# Design review: a minibinder for an antibiotic biosynthesis monooxygenase

The target is an antibiotic biosynthesis monooxygenase, possibly a single domain of a larger protein.

Target sequence: MSIVRINAITVPPDAGNELMRRFEQRVGEVETMKGFESLELLRPADGDTWFVYTRWASEADFLGWVSSPAFARGHAEASEQPVAHGAELLSFDIVLEAAPISKDAA

Starting binder, 78 residues: SSEWKRRLRELADRYISGEKISAEELSELLRLIVEHGTLKQALAFYRIYYGPNALSPEYQAKTKDEVREIVEEVLAAN

Here is the predicted structure of the unmutated complex.
Amino acid sequence: MSIVRINAITVPPDAGNELMRRFEQRVGEVETMKGFESLELLRPADGDTWFVYTRWASEADFLGWVSSPAFARGHAEASEQPVAHGAELLSFDIVLEAAPISKDAA
Amino acid sequence: SSEWKRRLRELADRYISGEKISAEELSELLRLIVEHGTLKQALAFYRIYYGPNALSPEYQAKTKDEVREIVEEVLAAN
């Protein structure tokens, strides 16, 4: 089954637009990676903790991305001009998944 | 001896001793551990790599023993 890896980051109230701009570039790079399934940048409804939610076919595929040159460029930029504070990796296996039923004539 | 082992040891020794290491060199260290270590070892180093101030000497000093252990385990298994 696919896995979920979430980077939980704290983003000051005035930094959300810059974070979104940086992630637009990252999406174009990550979508070509082996085993990539989806990326969602989740803005908190309350507070200032954002989730970078990613889904991968395997943990090895996730590690292939985070060890890639494209990831390293984004990580170096974040380290030199930080938008976010604190970081935590949350790790999950998907144990149950449901999708909407396609209906044409119910 | 193998070129990747020499490079891994060189980068790890610089990290552990508190010498300057570039963002590219830190990423290379992660890549070597991903390629030659176990998934557990790679995740352990990734949490260090992605942590706050990963390029700062203070953070490197706090994490050096864990990096040493990870790298020694990777090298001993190969």

The site combines a helical stretch of the target, including Phe62, Leu63, Val66, Ser67, Phe71 and His75, with strands bearing Asn7, Ala87 and Leu89. The starting binder lays helix 2 against the helical stretch, while helix 3 reaches both that stretch and the strands. All structures here are computed models, and the binding outcomes are predicted from them rather than measured.

## 1. A23E and Y46H

Binder Ala23, in helix 2, rests on target Ala76, while Tyr46, in helix 3, sits among target Phe62, Val66, Phe71 and Leu89. The double mutant comes out behind the starting design in the prediction and has no reliable pose. A smaller, more polar histidine may suit that hydrophobic cluster poorly, but its effect cannot be separated from the glutamate's.

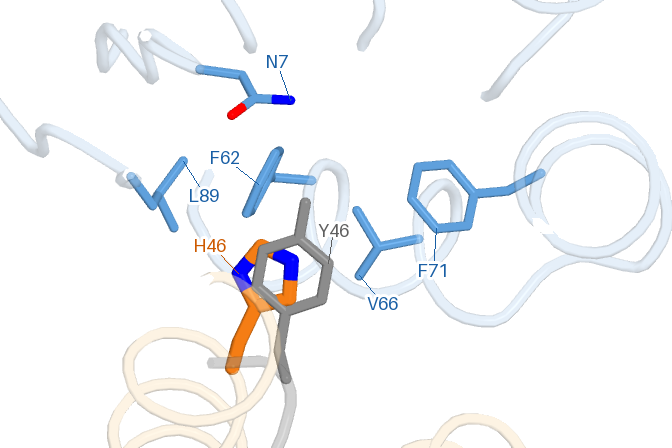
Y46H beside target Phe62, Val66, Phe71 and Leu89, with the old side chain gray, the new one orange and target residues blue. Each close-up shows one of several predicted models, with close polar atoms joined by dashes; the text goes by what most predictions agree on, which may be fewer bonds.

## 2. R31Q and A42V

Binder Arg31, in helix 2, grazes target Ser67, and Ala42, in helix 3, meets target Leu63. Predicted binding is essentially unchanged, so the starting design stays. The mutant's placement is too uncertain to show what either new side chain touches.

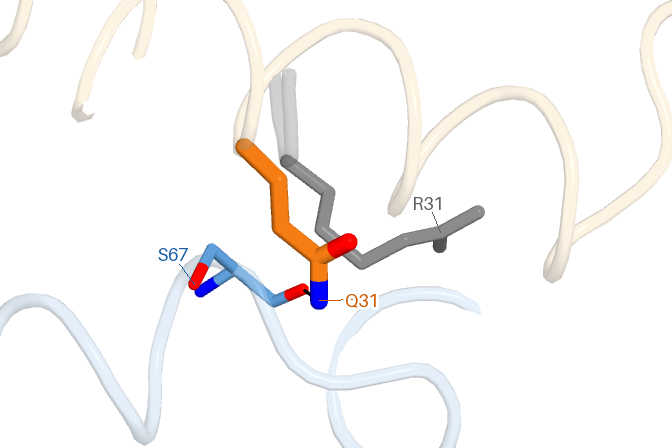
R31Q beside target Ser67.

## 3. S27D and R31S

Both positions lie in binder helix 2, where Ser27 brushes target Ala72 and Arg31 brushes target Ser67. The pair is predicted to be damaging. No dependable complex emerges, and the cost could come from either mutation or from their combined shift toward negative charge.

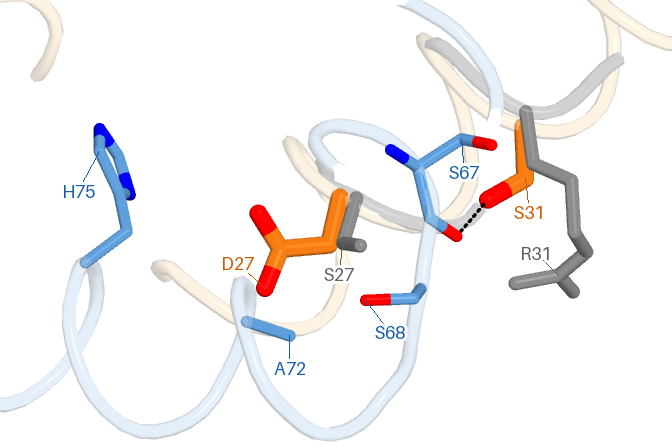
S27D and R31S with target Ser67, Ser68, Ala72 and His75.

## 4. R31K

This mutation keeps the positive charge of binder Arg31, at the fringe of target Ser67. The mutant comes out level with the starting design in the prediction and is not kept. Lysine makes the same glancing contact, consistent with a peripheral position.

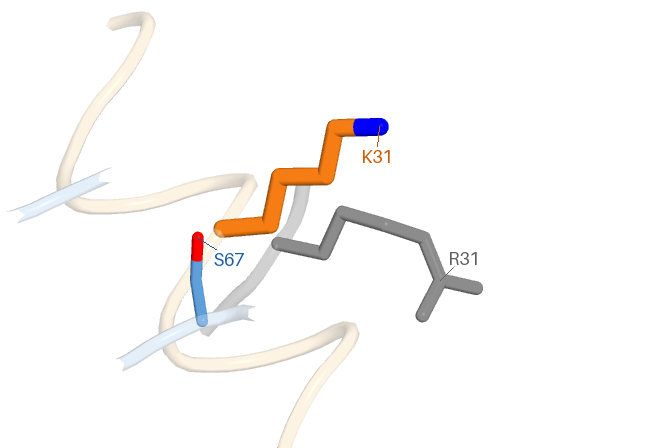
R31K beside target Ser67.

## 5. V34L

Binder Val34, in helix 2, lies against target Leu63 and Ser67. The longer leucine is predicted to be tolerated, without a gain worth carrying forward. Its hydrophobic character may be enough, although the pose is too uncertain to confirm similar packing.

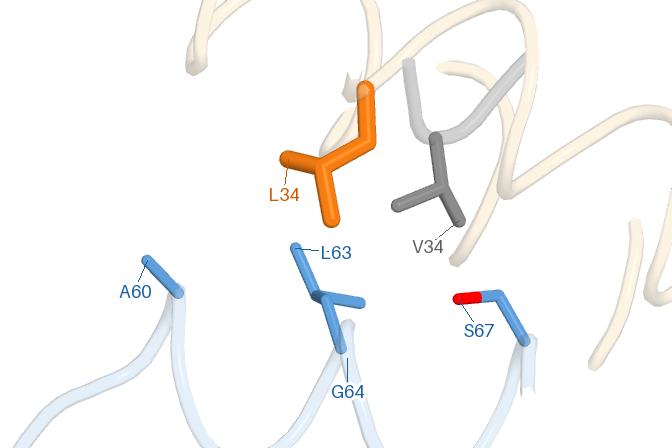
V34L with target Ala60, Leu63, Gly64 and Ser67.

## 6. R31P

Proline replaces binder Arg31, which only just reaches target Ser67. Predicted binding is about the same, and the starting design remains in place. Because proline tends to disrupt helices and this mutant has no well-defined pose, the result is weak evidence that helix 2 accommodates it.

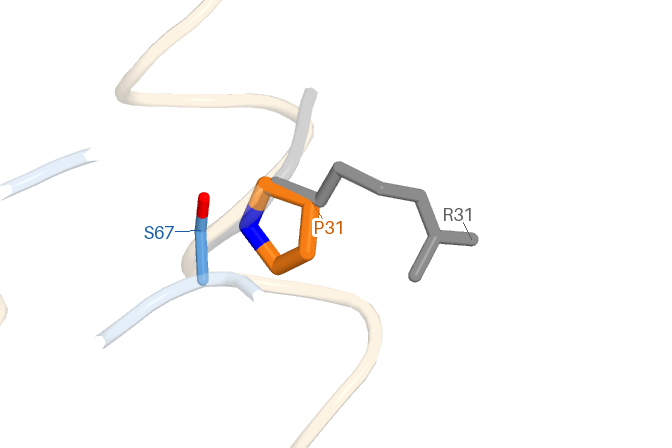
R31P beside target Ser67.

## 7. S27H

Binder Ser27, with its faint contact to target Ala72, becomes histidine. Predicted binding is greatly improved, and this mutant becomes the best design so far.

His27 hydrogen-bonds to the backbone of target Val66 and lies against target Ser67 and Ala72. Its ring probably spans a gap that serine cannot, while supplying a polar partner for the backbone. The predicted gain comes despite binder Ala23 leaving target Ala76 and binder Tyr49 losing its backbone hydrogen bond to target His75.

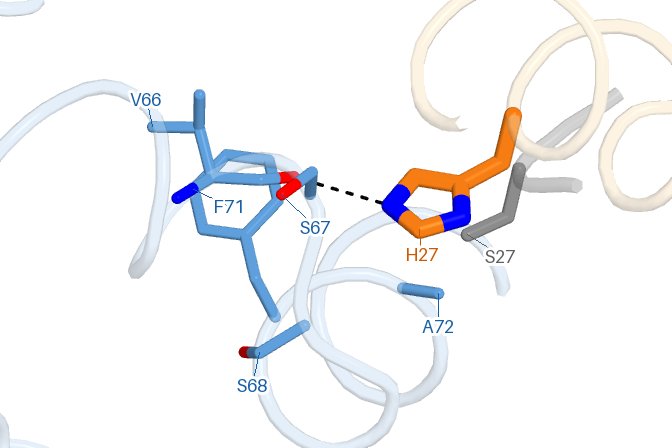
S27H with target Val66, Ser67, Ser68, Phe71 and Ala72.

## 8. Y49I

Binder Tyr49, in helix 3, leans on target Phe71 and His75. With isoleucine there, the mutant falls behind the S27H design in the prediction. The new side chain keeps no consistent target contact, suggesting that hydrophobicity cannot replace the reach and flat face of the ring.

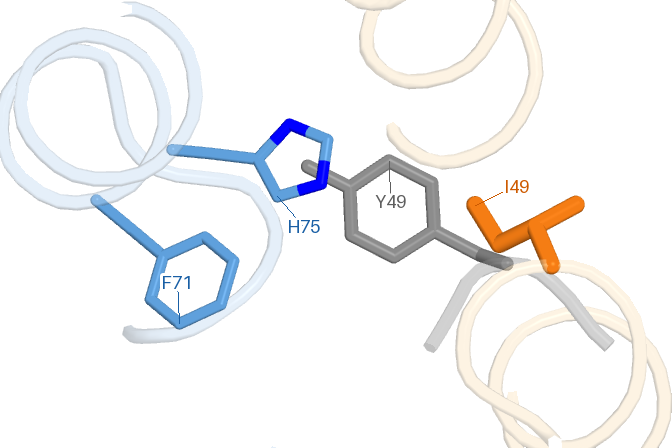
Y49I beside target Phe71 and His75.

## 9. L30D

In the best design so far, Leu30 of helix 2 sits against target Val66. Aspartate is predicted to be severely damaging, and the binder can no longer be placed reliably. A likely cause is the loss of hydrophobic packing, together with the cost of burying a charge against valine.

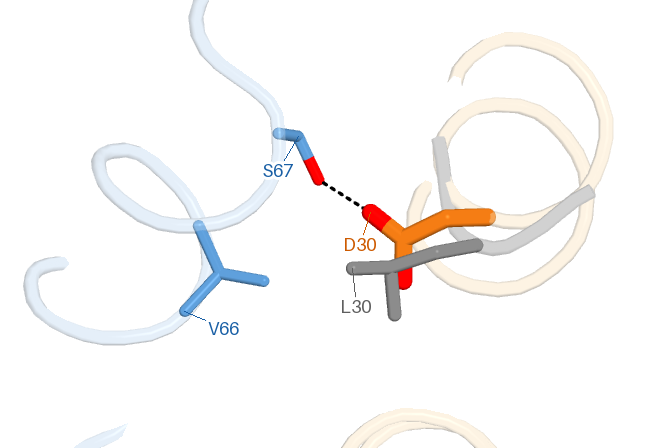
L30D beside target Val66 and Ser67.

## 10. R31E

This mutation reverses the charge of binder Arg31, still only skimming target Ser67. Predicted binding is reduced. Yet Glu31 makes fuller contact with that serine and binder Leu43 reaches target Leu89, so the contacts do not explain the result. Since lysine, proline and a glutamine-containing mutant are tolerated in the starting design, negative charge may be the liability.

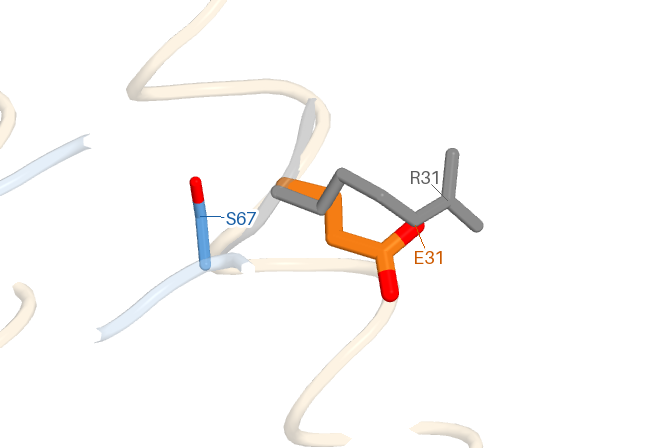
R31E beside target Ser67.

## 11. Y50S

Binder Tyr50, in helix 3, contacts target Asn7, Phe71, His75 and Ala87. Shrinking it to serine is predicted to be tolerated, though the mutation is not adopted. Ser50 retains just a light touch on target Ala87, and the contacts leave unexplained why losing so much packing costs so little.

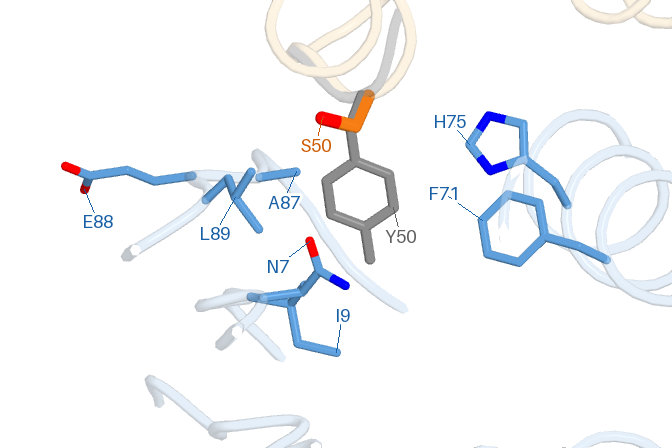
Y50S with nearby target residues including Asn7, Phe71, His75 and Ala87.

## 12. H27F

Phenylalanine replaces binder His27, which bonds to the backbone of target Val66 and touches Ser67 and Ala72. The mutant comes out far behind in the prediction, without a trustworthy pose. Phenylalanine keeps a ring but is larger and lacks hydrogen-bonding atoms, which suggests that histidine contributes a specific polar fit beyond bulk.

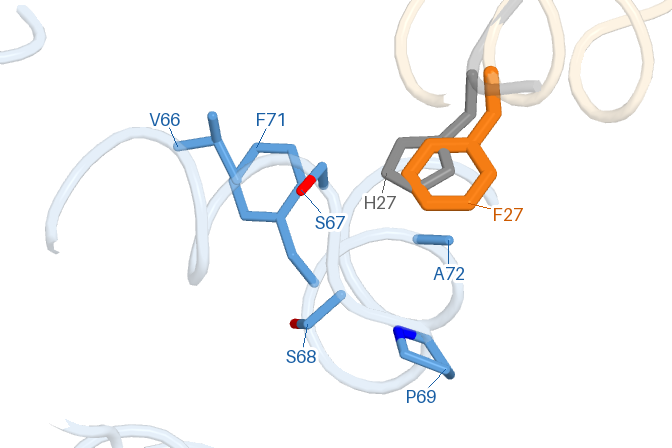
H27F with nearby target residues including Val66, Ser67, Ser68 and Ala72.

## 13. G51Q

Binder Gly51, in the loop after helix 3, has no lasting contact with the target. Glutamine is predicted to be advantageous and joins His27 in the best design so far.

Gln51 rests on target Ala87 and hydrogen-bonds to its backbone. Binder Leu43 gains contact with target Phe62 and Leu63, and binder Tyr49 recovers its backbone bond to target His75. Meanwhile, binder Arg47 loses hydrogen bonds to target Ser91 and the Leu89 backbone. The benefit may therefore reflect both the new strand contact and a resettling of helix 3.

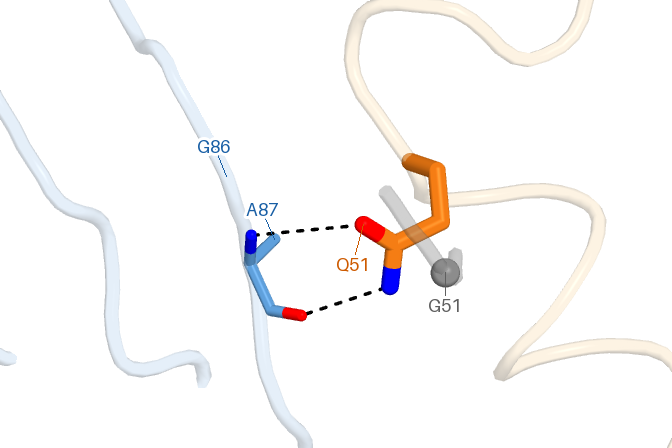
G51Q beside target Gly86 and Ala87.

## 14. A42G and Q51D

Binder Ala42 touches target Leu63, and Gln51 bonds to the backbone of target Ala87. Changing both improves predicted binding, making this mutant the best design so far.

Gly42 hardly reaches target Leu63, Asp51 has no persistent target contact, and binder Tyr49 again loses its backbone bond. Elsewhere, binder Tyr46, Pro52 and Leu55 gain contacts with target Asn7, Ala87 and Ser79, respectively. The smaller residues may let helix 3 and the loop settle differently, but neither mutation can be credited alone.

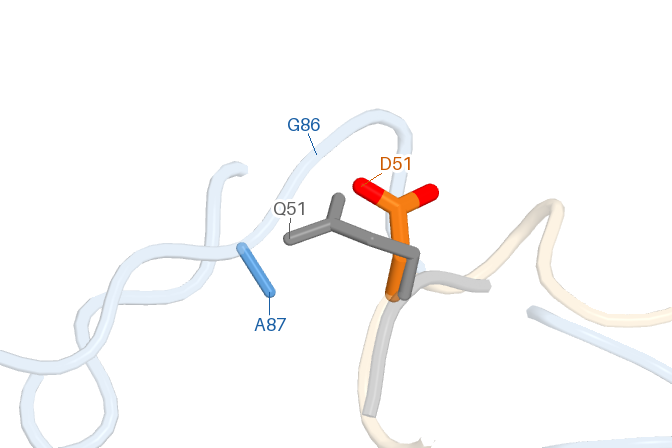
Q51D beside target Gly86 and Ala87.

## 15. L43F

Binder Leu43, in helix 3, now fits against target Glu59, Phe62 and Leu63. Phenylalanine reduces predicted binding. Of those partners it keeps only Phe62, while binder Tyr46, Pro52 and Leu55 lose target Asn7, Ala84 and Ser79, respectively. Although binder Tyr50 picks up target Leu89, the bulkier ring seems to disturb the wider fit.

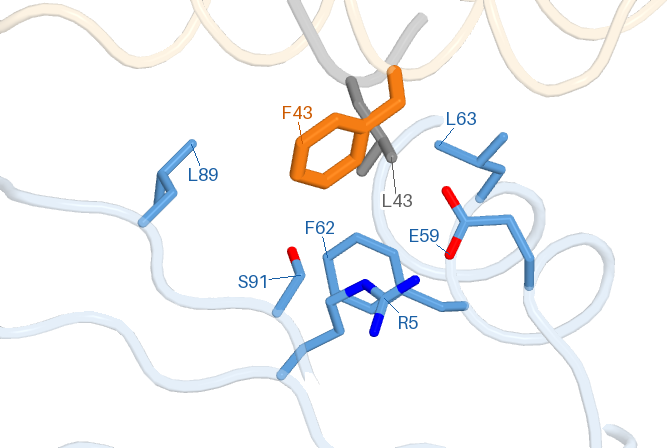
L43F with nearby target residues including Glu59, Phe62, Leu63 and Leu89.

## 16. D51Y

Tyrosine replaces binder Asp51, a loop residue with no regular target partner. This mutant comes out behind in the prediction. Tyr51 finds no steady partner either, and binder Leu43, Tyr46 and Leu55 lose target Leu63, Asn7 and Ser79, respectively. Position 51 may thus act indirectly, through the shape of the loop.

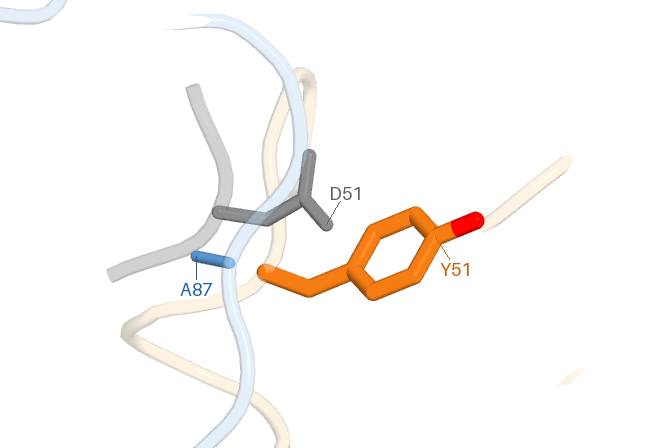
D51Y beside target Ala87.

## 17. R47F

Binder Arg47, in helix 3, lies against target Leu89. Phenylalanine is predicted to be highly damaging, leaving no convincing pose. A rigid ring may fit beside this strand less well than a flexible chain with a charged tip, although there are no reliable new contacts to confirm this.

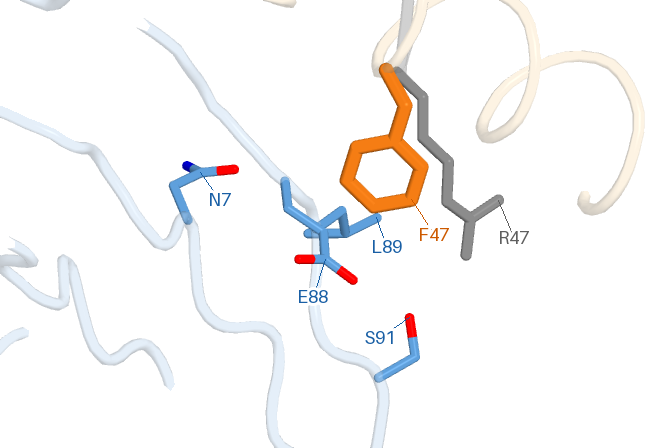
R47F laid onto the earlier design's pose, with target Asn7, Glu88, Leu89 and Ser91.

## The best design and what the target favors

Mutant 14 is the best overall, carrying S27H, A42G and G51D relative to the start. It comes out far ahead of the starting design in the prediction, and its interface is modeled with confidence.

Final binder: SSEWKRRLRELADRYISGEKISAEELHELLRLIVEHGTLKQGLAFYRIYYDPNALSPEYQAKTKDEVREIVEEVLAAN

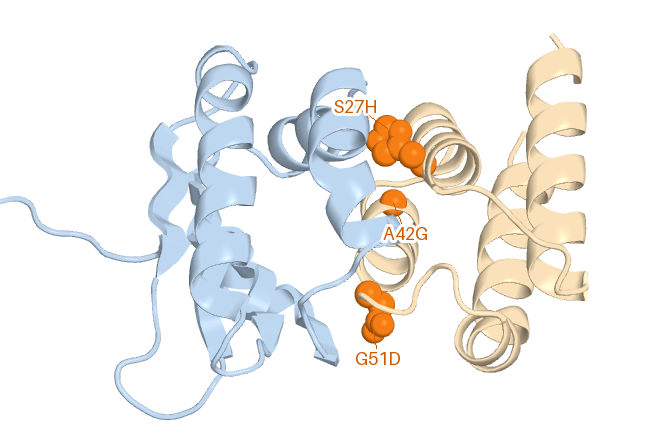
The final complex, with the target pale blue, the binder pale orange and side chains that differ from the start as orange spheres.

On binder helix 2, the predictions favor histidine at 27, which in the final model hydrogen-bonds to the backbone of target Val66 and Ser68. They also favor a hydrophobic residue at 30, against target Val66. Position 34 accepts valine or leucine.

On binder helix 3, they favor leucine at 43, an aromatic ring at 49 facing target Phe71 and His75, and arginine at 47 beside target Leu89. Binder Tyr46 occupies the hydrophobic cluster and hydrogen-bonds to target Asn7, though no single mutation tests its importance. Binder Tyr50 appears replaceable despite its broad contacts. Gly42 and Asp51 are favored as a pair, with the binder's loop residues Pro52 and Leu55 meeting the target.

The predictions argue against acidic residues at binder positions 30 and 31, phenylalanine at 27, 43 or 47, isoleucine at 49 and tyrosine at 51. Overall, they favor closely sized hydrophobic packing, supported by a polar side chain that reaches the target's helical backbone.